User: The target is a response regulator receiver domain-containing protein from Ohtaekwangia koreensis.

Target sequence: MNQSTRHSFGNKLNEYSLHTRPMDHKKKILIADDDEDVLLLLRKILHDNGFEVQCLRNANTIVDGMSEWPDLFILNKEMAVIDGIAICKYPKLHKVASNIPIVMISGVDCQQKAKAAGVDCFIEKPLDTTKLLEAINHCLFVPH

Starting minibinder, 64 residues: PLSPFPGFDSETDYLLFLTTRYARRFRRTGDPDDLWLLRGFAKEIPQDPPDPRFDPVFALLAAQ

A model of the two together, with the target as the first chain:
């Protein structure tokens, strides 16, 4: 059975239910983190929970502009080249993307700086899958 | 997007590599982020049939 069965992480979806929907209600999440293993695991978790996922190892695509914007960003604060707070300004400068919710993950409490930069939900490490999913659902489905 | 199994013949071998790596890191560091990664990848380990190469990973997780 193609997409209704559990599939390996990293495999392309075998997804016949997506093409049968009258409207695409699957939310797209973009994750930026320079740790490939975090990206791989988050992609699997979010895909299994009904999200379409795009992964970036750095901010270059966000900085350069995207041809298709996500419904939500997950940004790691602690990235080597450009930290996650600095990245927040780039979607905020685009008319289409300026209201897209941002969830930020950080190993240190920088919630006030993150809020000032337009972050909608802040998650201090260590990560907890339940707390992450709650934050995502809050940002996507609770009116602001 | 990420490649399925970079440098590995199977998902099981890739999972063994990943879970062994994060088990060693967690033993060394005690870092809860390493434990979160280890638990996450360990959920994907096929157990029908069981593969005894994963026994040290499962023993570590059972001790947590």
């Amino acid at each position: 059975m193609n997409q209704s069965t559990r599939h390996s992480f990293g495999n392309k979806l075998n997804e016949y239910s997506l093409h049968t929907r009258p409207m695409d209600h699957k939310k797209k999440i973009l994750i930026a983190d320079d740790d490939e293993d975090v990206l791989l695991l988050l992609r699997k978790i979010l895909h299994d929970n009904g999200f379409e996922v795009q992964c970036l190892r750095n901010a270059n695509t966000i900085v350069d502009g995207m041809s298709e914007w996500p419904d939500l960003f997950i940004l790691n604060k602690e990235m080597a080249v450009i930290d996650g707070i600095a990245i927040c300004k780039y979607p905020k400068l685009h008319k289409v993307a300026s209201n897209i919710p941002i969830v930020m993950i950080s190993g240190v409490d920088c919630q006030q700086k993150a809020k000032a930069a337009g972050v909608d939900c802040f998650i201090e490490k260590p990560l907890d899958t339940t707390k992450l999913l709650e934050a995502i659902n809050h940002c996507l489905f609770v009116p602001h | 997007p990420l490649s399925p199994f970079p440098g590995f013949d199977s998902e099981t071998d890739y999972l063994l590599f990943l879970t062994t790596r994060y088990a060693r890191r967690f033993r060394r560091t005690g870092d809860p982020d390493d434990l979160w990664l280890l638990r996450g990848f360990a959920k994907e380990i096929p157990q029908d049939p069981p593969d005894p190469r994963f026994d040290p990973v499962f023993a570590l997780l059972a001790a947590q």

What is the site like?

Expert: The target offers hydrophobic V38, L40, L41, L42 and I45 on a helical surface, with P126 and L127 in a neighbouring loop. Around them lie acidic D35, D37 and D128, basic K44 and K125, and polar T129. All structures and binding changes discussed here come from computation, not measurement.

User: What does F41R, in the binder's second helix, do?

Expert: F41R is expected to hurt. It trades an aromatic ring for a positive charge, but neither this candidate nor the start can be placed reliably on the target, so contacts offer no explanation. The start remains the template, the design on which each new mutation is made.

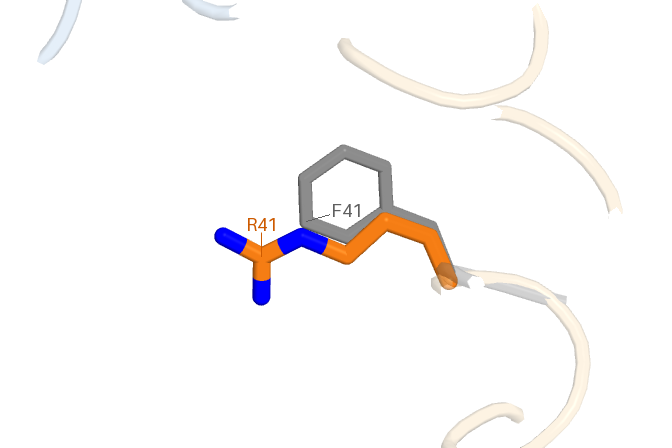
F41R is shown with the old side chain gray and the new one orange; target residues, blue in close-ups, are too distant to appear here. Each close-up shows one of several predicted models, with close polar atoms joined by dashes; the description keeps to bonds found in a majority of the models.

User: And E44S, in the same helix?

Expert: E44S is also expected to hurt, and is dropped. A small polar side chain replaces an acid, but the binding arrangement stays uncertain, leaving the cause unclear.

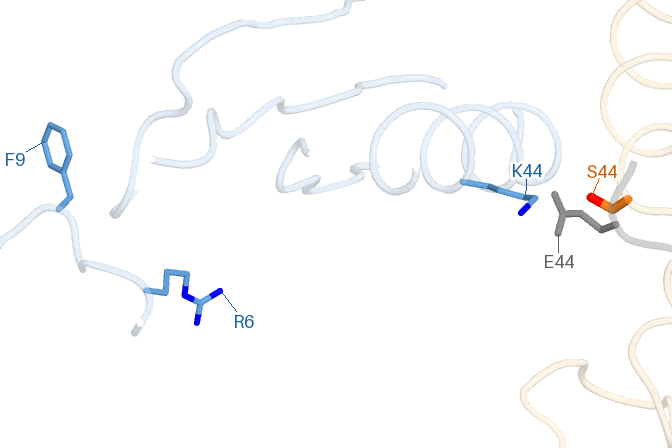
E44S is shown with target R6, F9 and K44.

User: What about Y22A+E44R?

Expert: Y22A+E44R is expected to help, and becomes the template. The binder now has a credible position on the target. Its R44 lies against target K44 and forms a salt bridge with target D48, while A22, in the first helix, makes no consistent contact. Replacing a negative charge near D48 is plausibly useful, but removing the bulky tyrosine could matter too, so neither mutation can take the credit alone.

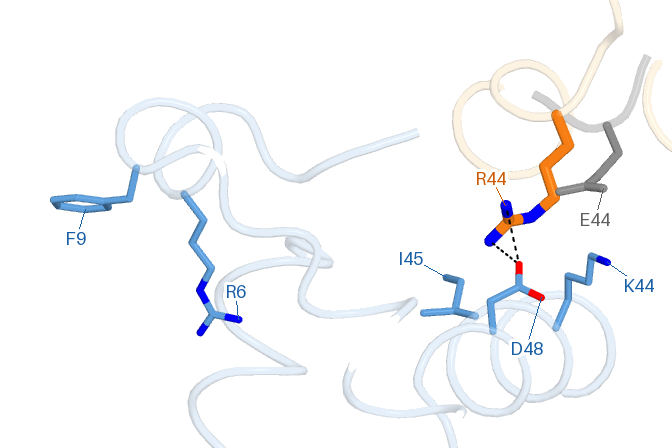
E44R is shown with target R6, F9, K44, I45 and D48.

User: How does P32L+W36L fare?

Expert: This pair is expected to hurt greatly, so the template stands. In the binder's second helix, P32 rests on target P126, while W36 packs against target L41, L42 and L127 and hydrogen-bonds to the L127 backbone. With both mutations, the binder has no dependable placement. Leucine lacks tryptophan's broad ring and hydrogen-bond donor, as well as proline's rigidity, though this candidate cannot separate those losses.

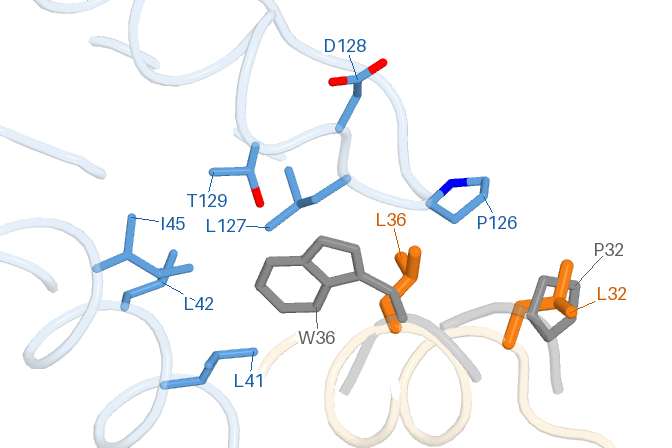
P32L+W36L is shown with target residues including L41, L42, P126 and L127.

User: What happens with F41L?

Expert: F41L is expected to hurt badly and is not kept. Binder F41 contacts target D37, L40 and L41, and with leucine there the docking becomes uncertain. The smaller side chain is still hydrophobic, which suggests that this template depends on the ring's reach or flat shape.

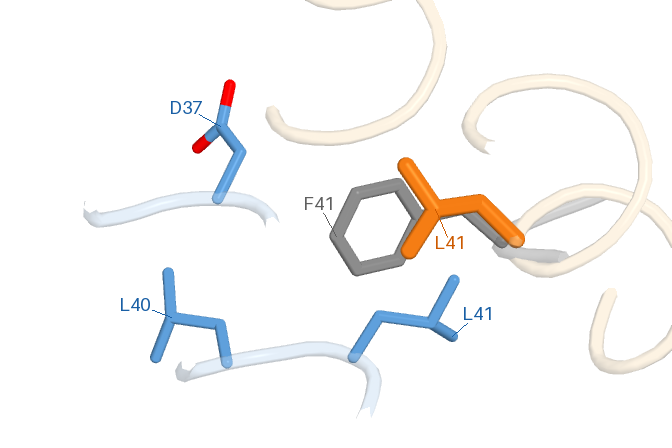
Binder F41L is shown with target D37, L40 and L41.

User: What about D33I, in the second helix?

Expert: D33I is expected to make little difference, and the template keeps D33. Both aspartate and isoleucine lean on target K125, and binder W36 gains a contact with target P126. The position apparently does not need its negative charge, but extra hydrophobic surface brings no clear benefit.

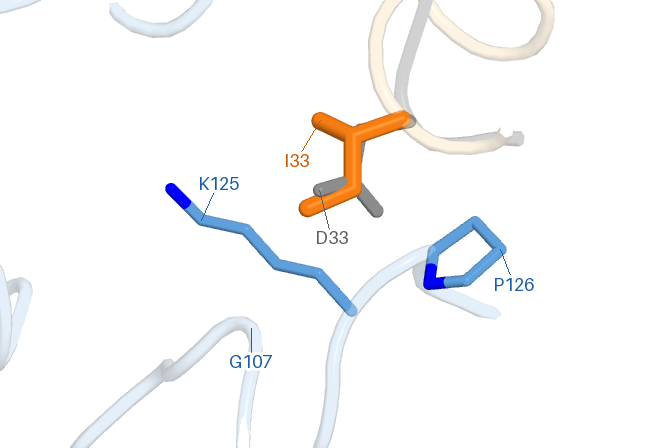
D33I is shown with target G107, K125 and P126.

User: And Y14P, in the first helix?

Expert: Y14P is expected to hurt severely and is discarded. Binder Y14 only grazes target L40, yet the candidate loses any well-defined position. Proline lacks the backbone NH used in helical hydrogen bonding, so damage to the helix is a likelier cause than losing that light contact.

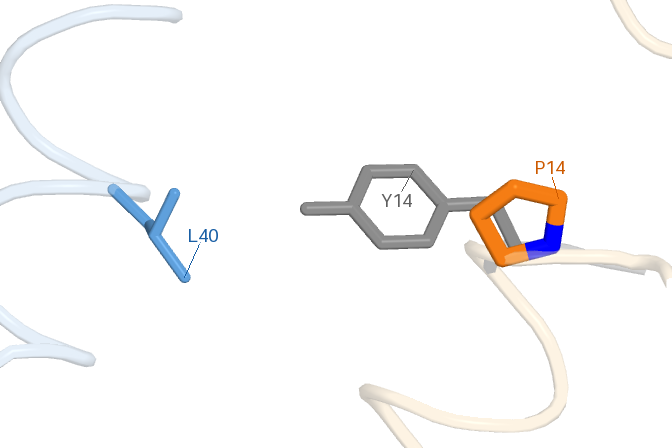
Y14P is shown with target L40.

User: What does P32F do?

Expert: P32F is expected to hurt, so proline stays. Binder P32 sits against target P126, whereas phenylalanine finds no lasting partner and the binder shifts. The compact proline may fit this loop better, or help shape its own helix.

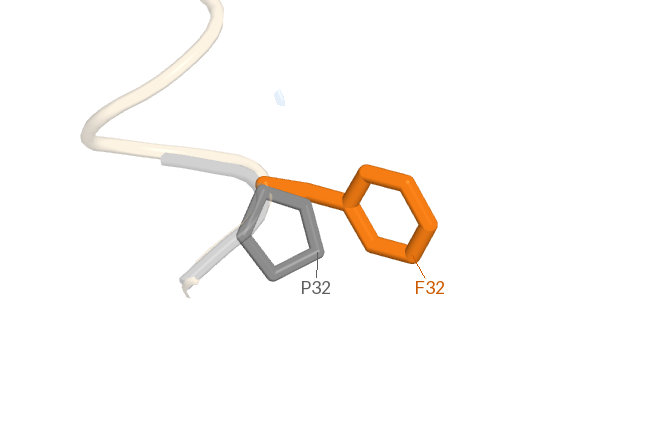
P32F is shown with no target residue near enough to be drawn.

User: How about W36R?

Expert: W36R is expected to hurt a great deal, and tryptophan is retained. Binder W36 covers target L41, L42 and L127 and bonds to the L127 backbone; with arginine, no convincing complex emerges. Arginine can donate hydrogen bonds too, but its charged, flexible side chain is probably a poor match for a patch of leucines.

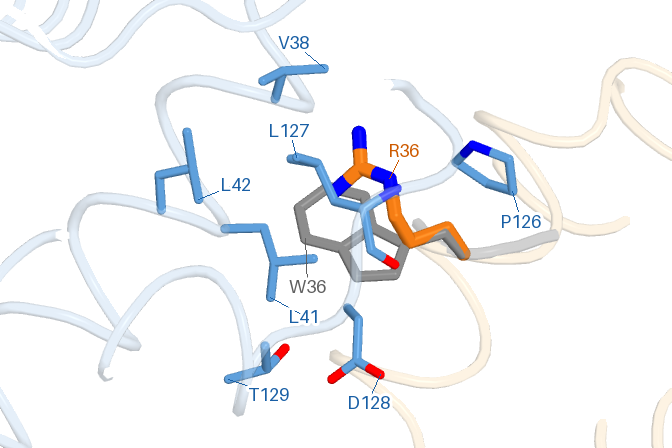
W36R is shown with target residues including V38, L41, L42, L127 and T129.

User: What comes of R44N?

Expert: R44N is expected to help greatly, and this candidate becomes the template. Binder R44 packs against target K44 and pairs with target D48, while N44 merely brushes K44. The contacts alone do not explain the gain, since a salt bridge disappears. Relief from a positive charge beside the target lysine is one possibility. However, serine is also neutral and fares worse than glutamate in the starting design, so asparagine's shape or the accompanying Y22A may matter.

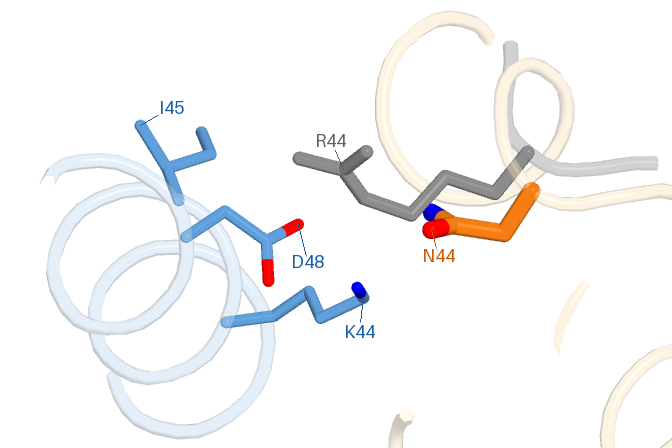
Binder R44N is shown with target K44, I45 and D48.

User: And L18V, in the first helix?

Expert: L18V is expected to hurt and is left out. Binder L18 rests against target L40, a contact that valine does not maintain. Valine is probably too short to span the gap, and its branching next to the backbone also suits helices less well.

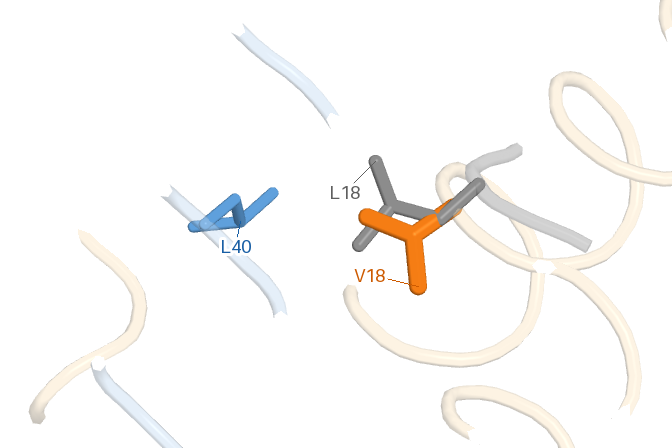
L18V is shown with target L40.

User: What about the same swap in the second helix, L37V?

Expert: L37V is expected to hurt sharply, so the template is unchanged. Binder L37 fits against target D37, V38 and L41, which valine only skims. Binder R25 also loses its salt bridge to target D37. Binder W36 regains a hydrogen bond to the target L127 backbone that this template lacks, but that evidently does not compensate. Leucine's length seems to seat the helix and support nearby interactions.

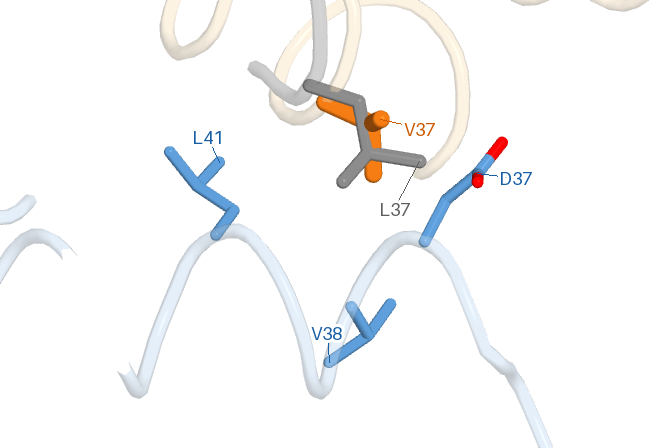
Binder L37V is shown with target D37, V38 and L41.

User: And L37Y?

Expert: L37Y, too, is expected to hurt heavily, and leucine stays. Its packing against target D37, V38 and L41 gives way to a complex with no trustworthy arrangement. Tyrosine may be too bulky or too polar for the space. Together with valine, it suggests a narrow tolerance for size and shape.

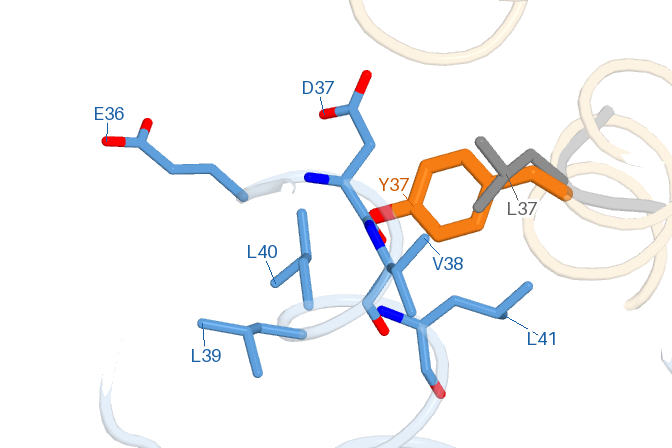
Binder L37Y is shown with target E36 through L41.

User: How does R21H+G40K do?

Expert: R21H+G40K is expected to hurt greatly, and neither mutation is kept. R21, in the binder's first helix, forms a salt bridge with target D37, while G40, in the second, lightly touches target L41. The candidate cannot be positioned with confidence. Histidine is shorter and mostly uncharged, so it may forfeit the bridge, and lysine may crowd a spot where glycine leaves room. Either or both could be responsible.

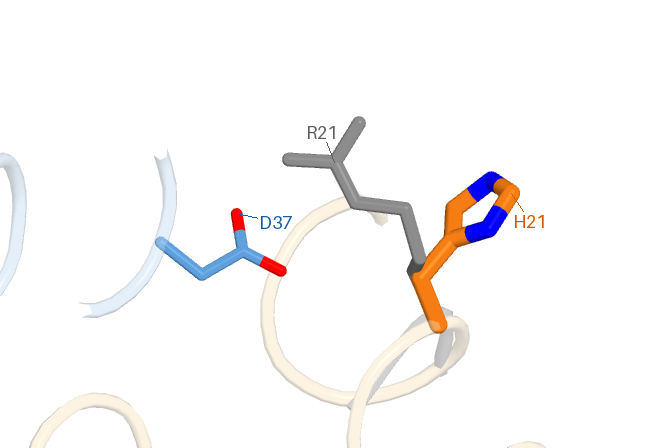
R21H is shown with target D37.

User: What does D33Q do?

Expert: D33Q is expected to help and joins the template. Where binder D33 contacts only target K125, Q33 lies along K125 and P126 and hydrogen-bonds to the backbone of target L127. Isoleucine also removes the charge, without benefit on an earlier template, so glutamine's reach and its amide group are the likelier source of the gain.

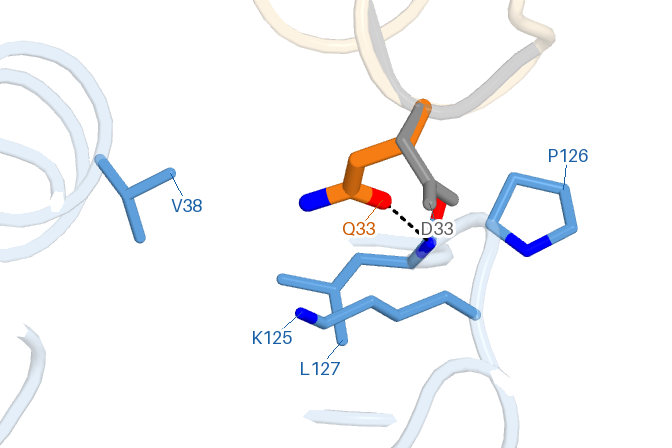
D33Q is shown with target V38, K125, P126 and L127.

User: What about F41L on this template?

Expert: Here F41L is expected to leave binding about the same, and F41 stays. Phenylalanine contacts target D37, L40 and L41, while leucine keeps only L41. The binder shifts, its L2 settles against target L40 and K44, and its R25 loses the salt bridge to target D37. The new contacts may offset the losses. The mutation is far more costly on the earlier template, which suggests that N44 and Q33 together make the interface less dependent on the ring.

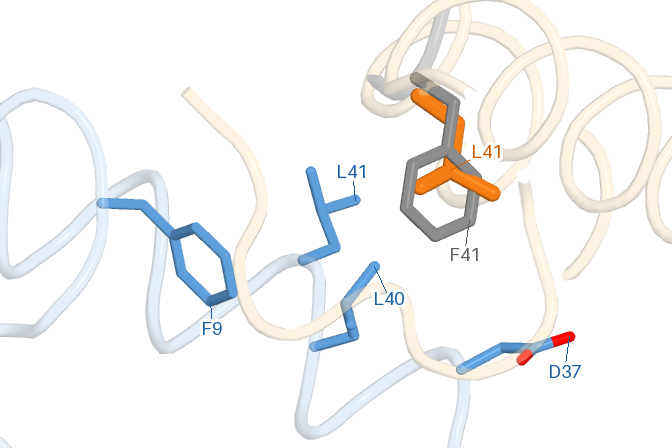
Binder F41L is shown with target F9, D37, L40 and L41.

User: Which design comes out best overall?

Expert: The best carries Y22A+D33Q+E44N relative to the start. It is predicted to bind far better, with a confidently modelled interface.

Final sequence: PLSPFPGFDSETDYLLFLTTRAARRFRRTGDPQDLWLLRGFAKNIPQDPPDPRFDPVFALLAAQ

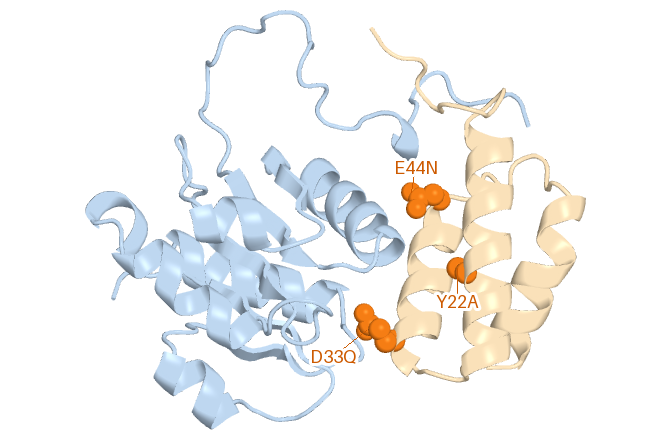
The final complex is shown with the target pale blue, the binder pale orange and the side chains of Y22A+D33Q+E44N as orange spheres.

User: What does this target want from a binder?

Expert: The predictions favor a closely fitted hydrophobic face on the binder's second helix. That means a broad tryptophan at 36 against target L41, L42 and L127, with a hydrogen bond to target T129 in the final model, and a leucine at 37 against target D37, V38 and L41. Binder F41 extends the face to target L40, although leucine is tolerated there in the final design. At the target loop, they favor compact binder P32 beside P126, and binder Q33, whose amide reaches the L127 backbone.

On the first helix, the favored design has long, positive side chains: binder R21 pairs with target D37, and binder R25 with target D35 and D37. Leucine is preferred to valine at binder position 18, and asparagine to arginine at 44 on the second helix.

The predictions argue against proline at binder position 14, arginine at 36, phenylalanine at 32, and valine or tyrosine at 37, as well as arginine at 41 in the starting design. P32L+W36L and R21H+G40K are disfavored as pairs, with each mutation's share unresolved.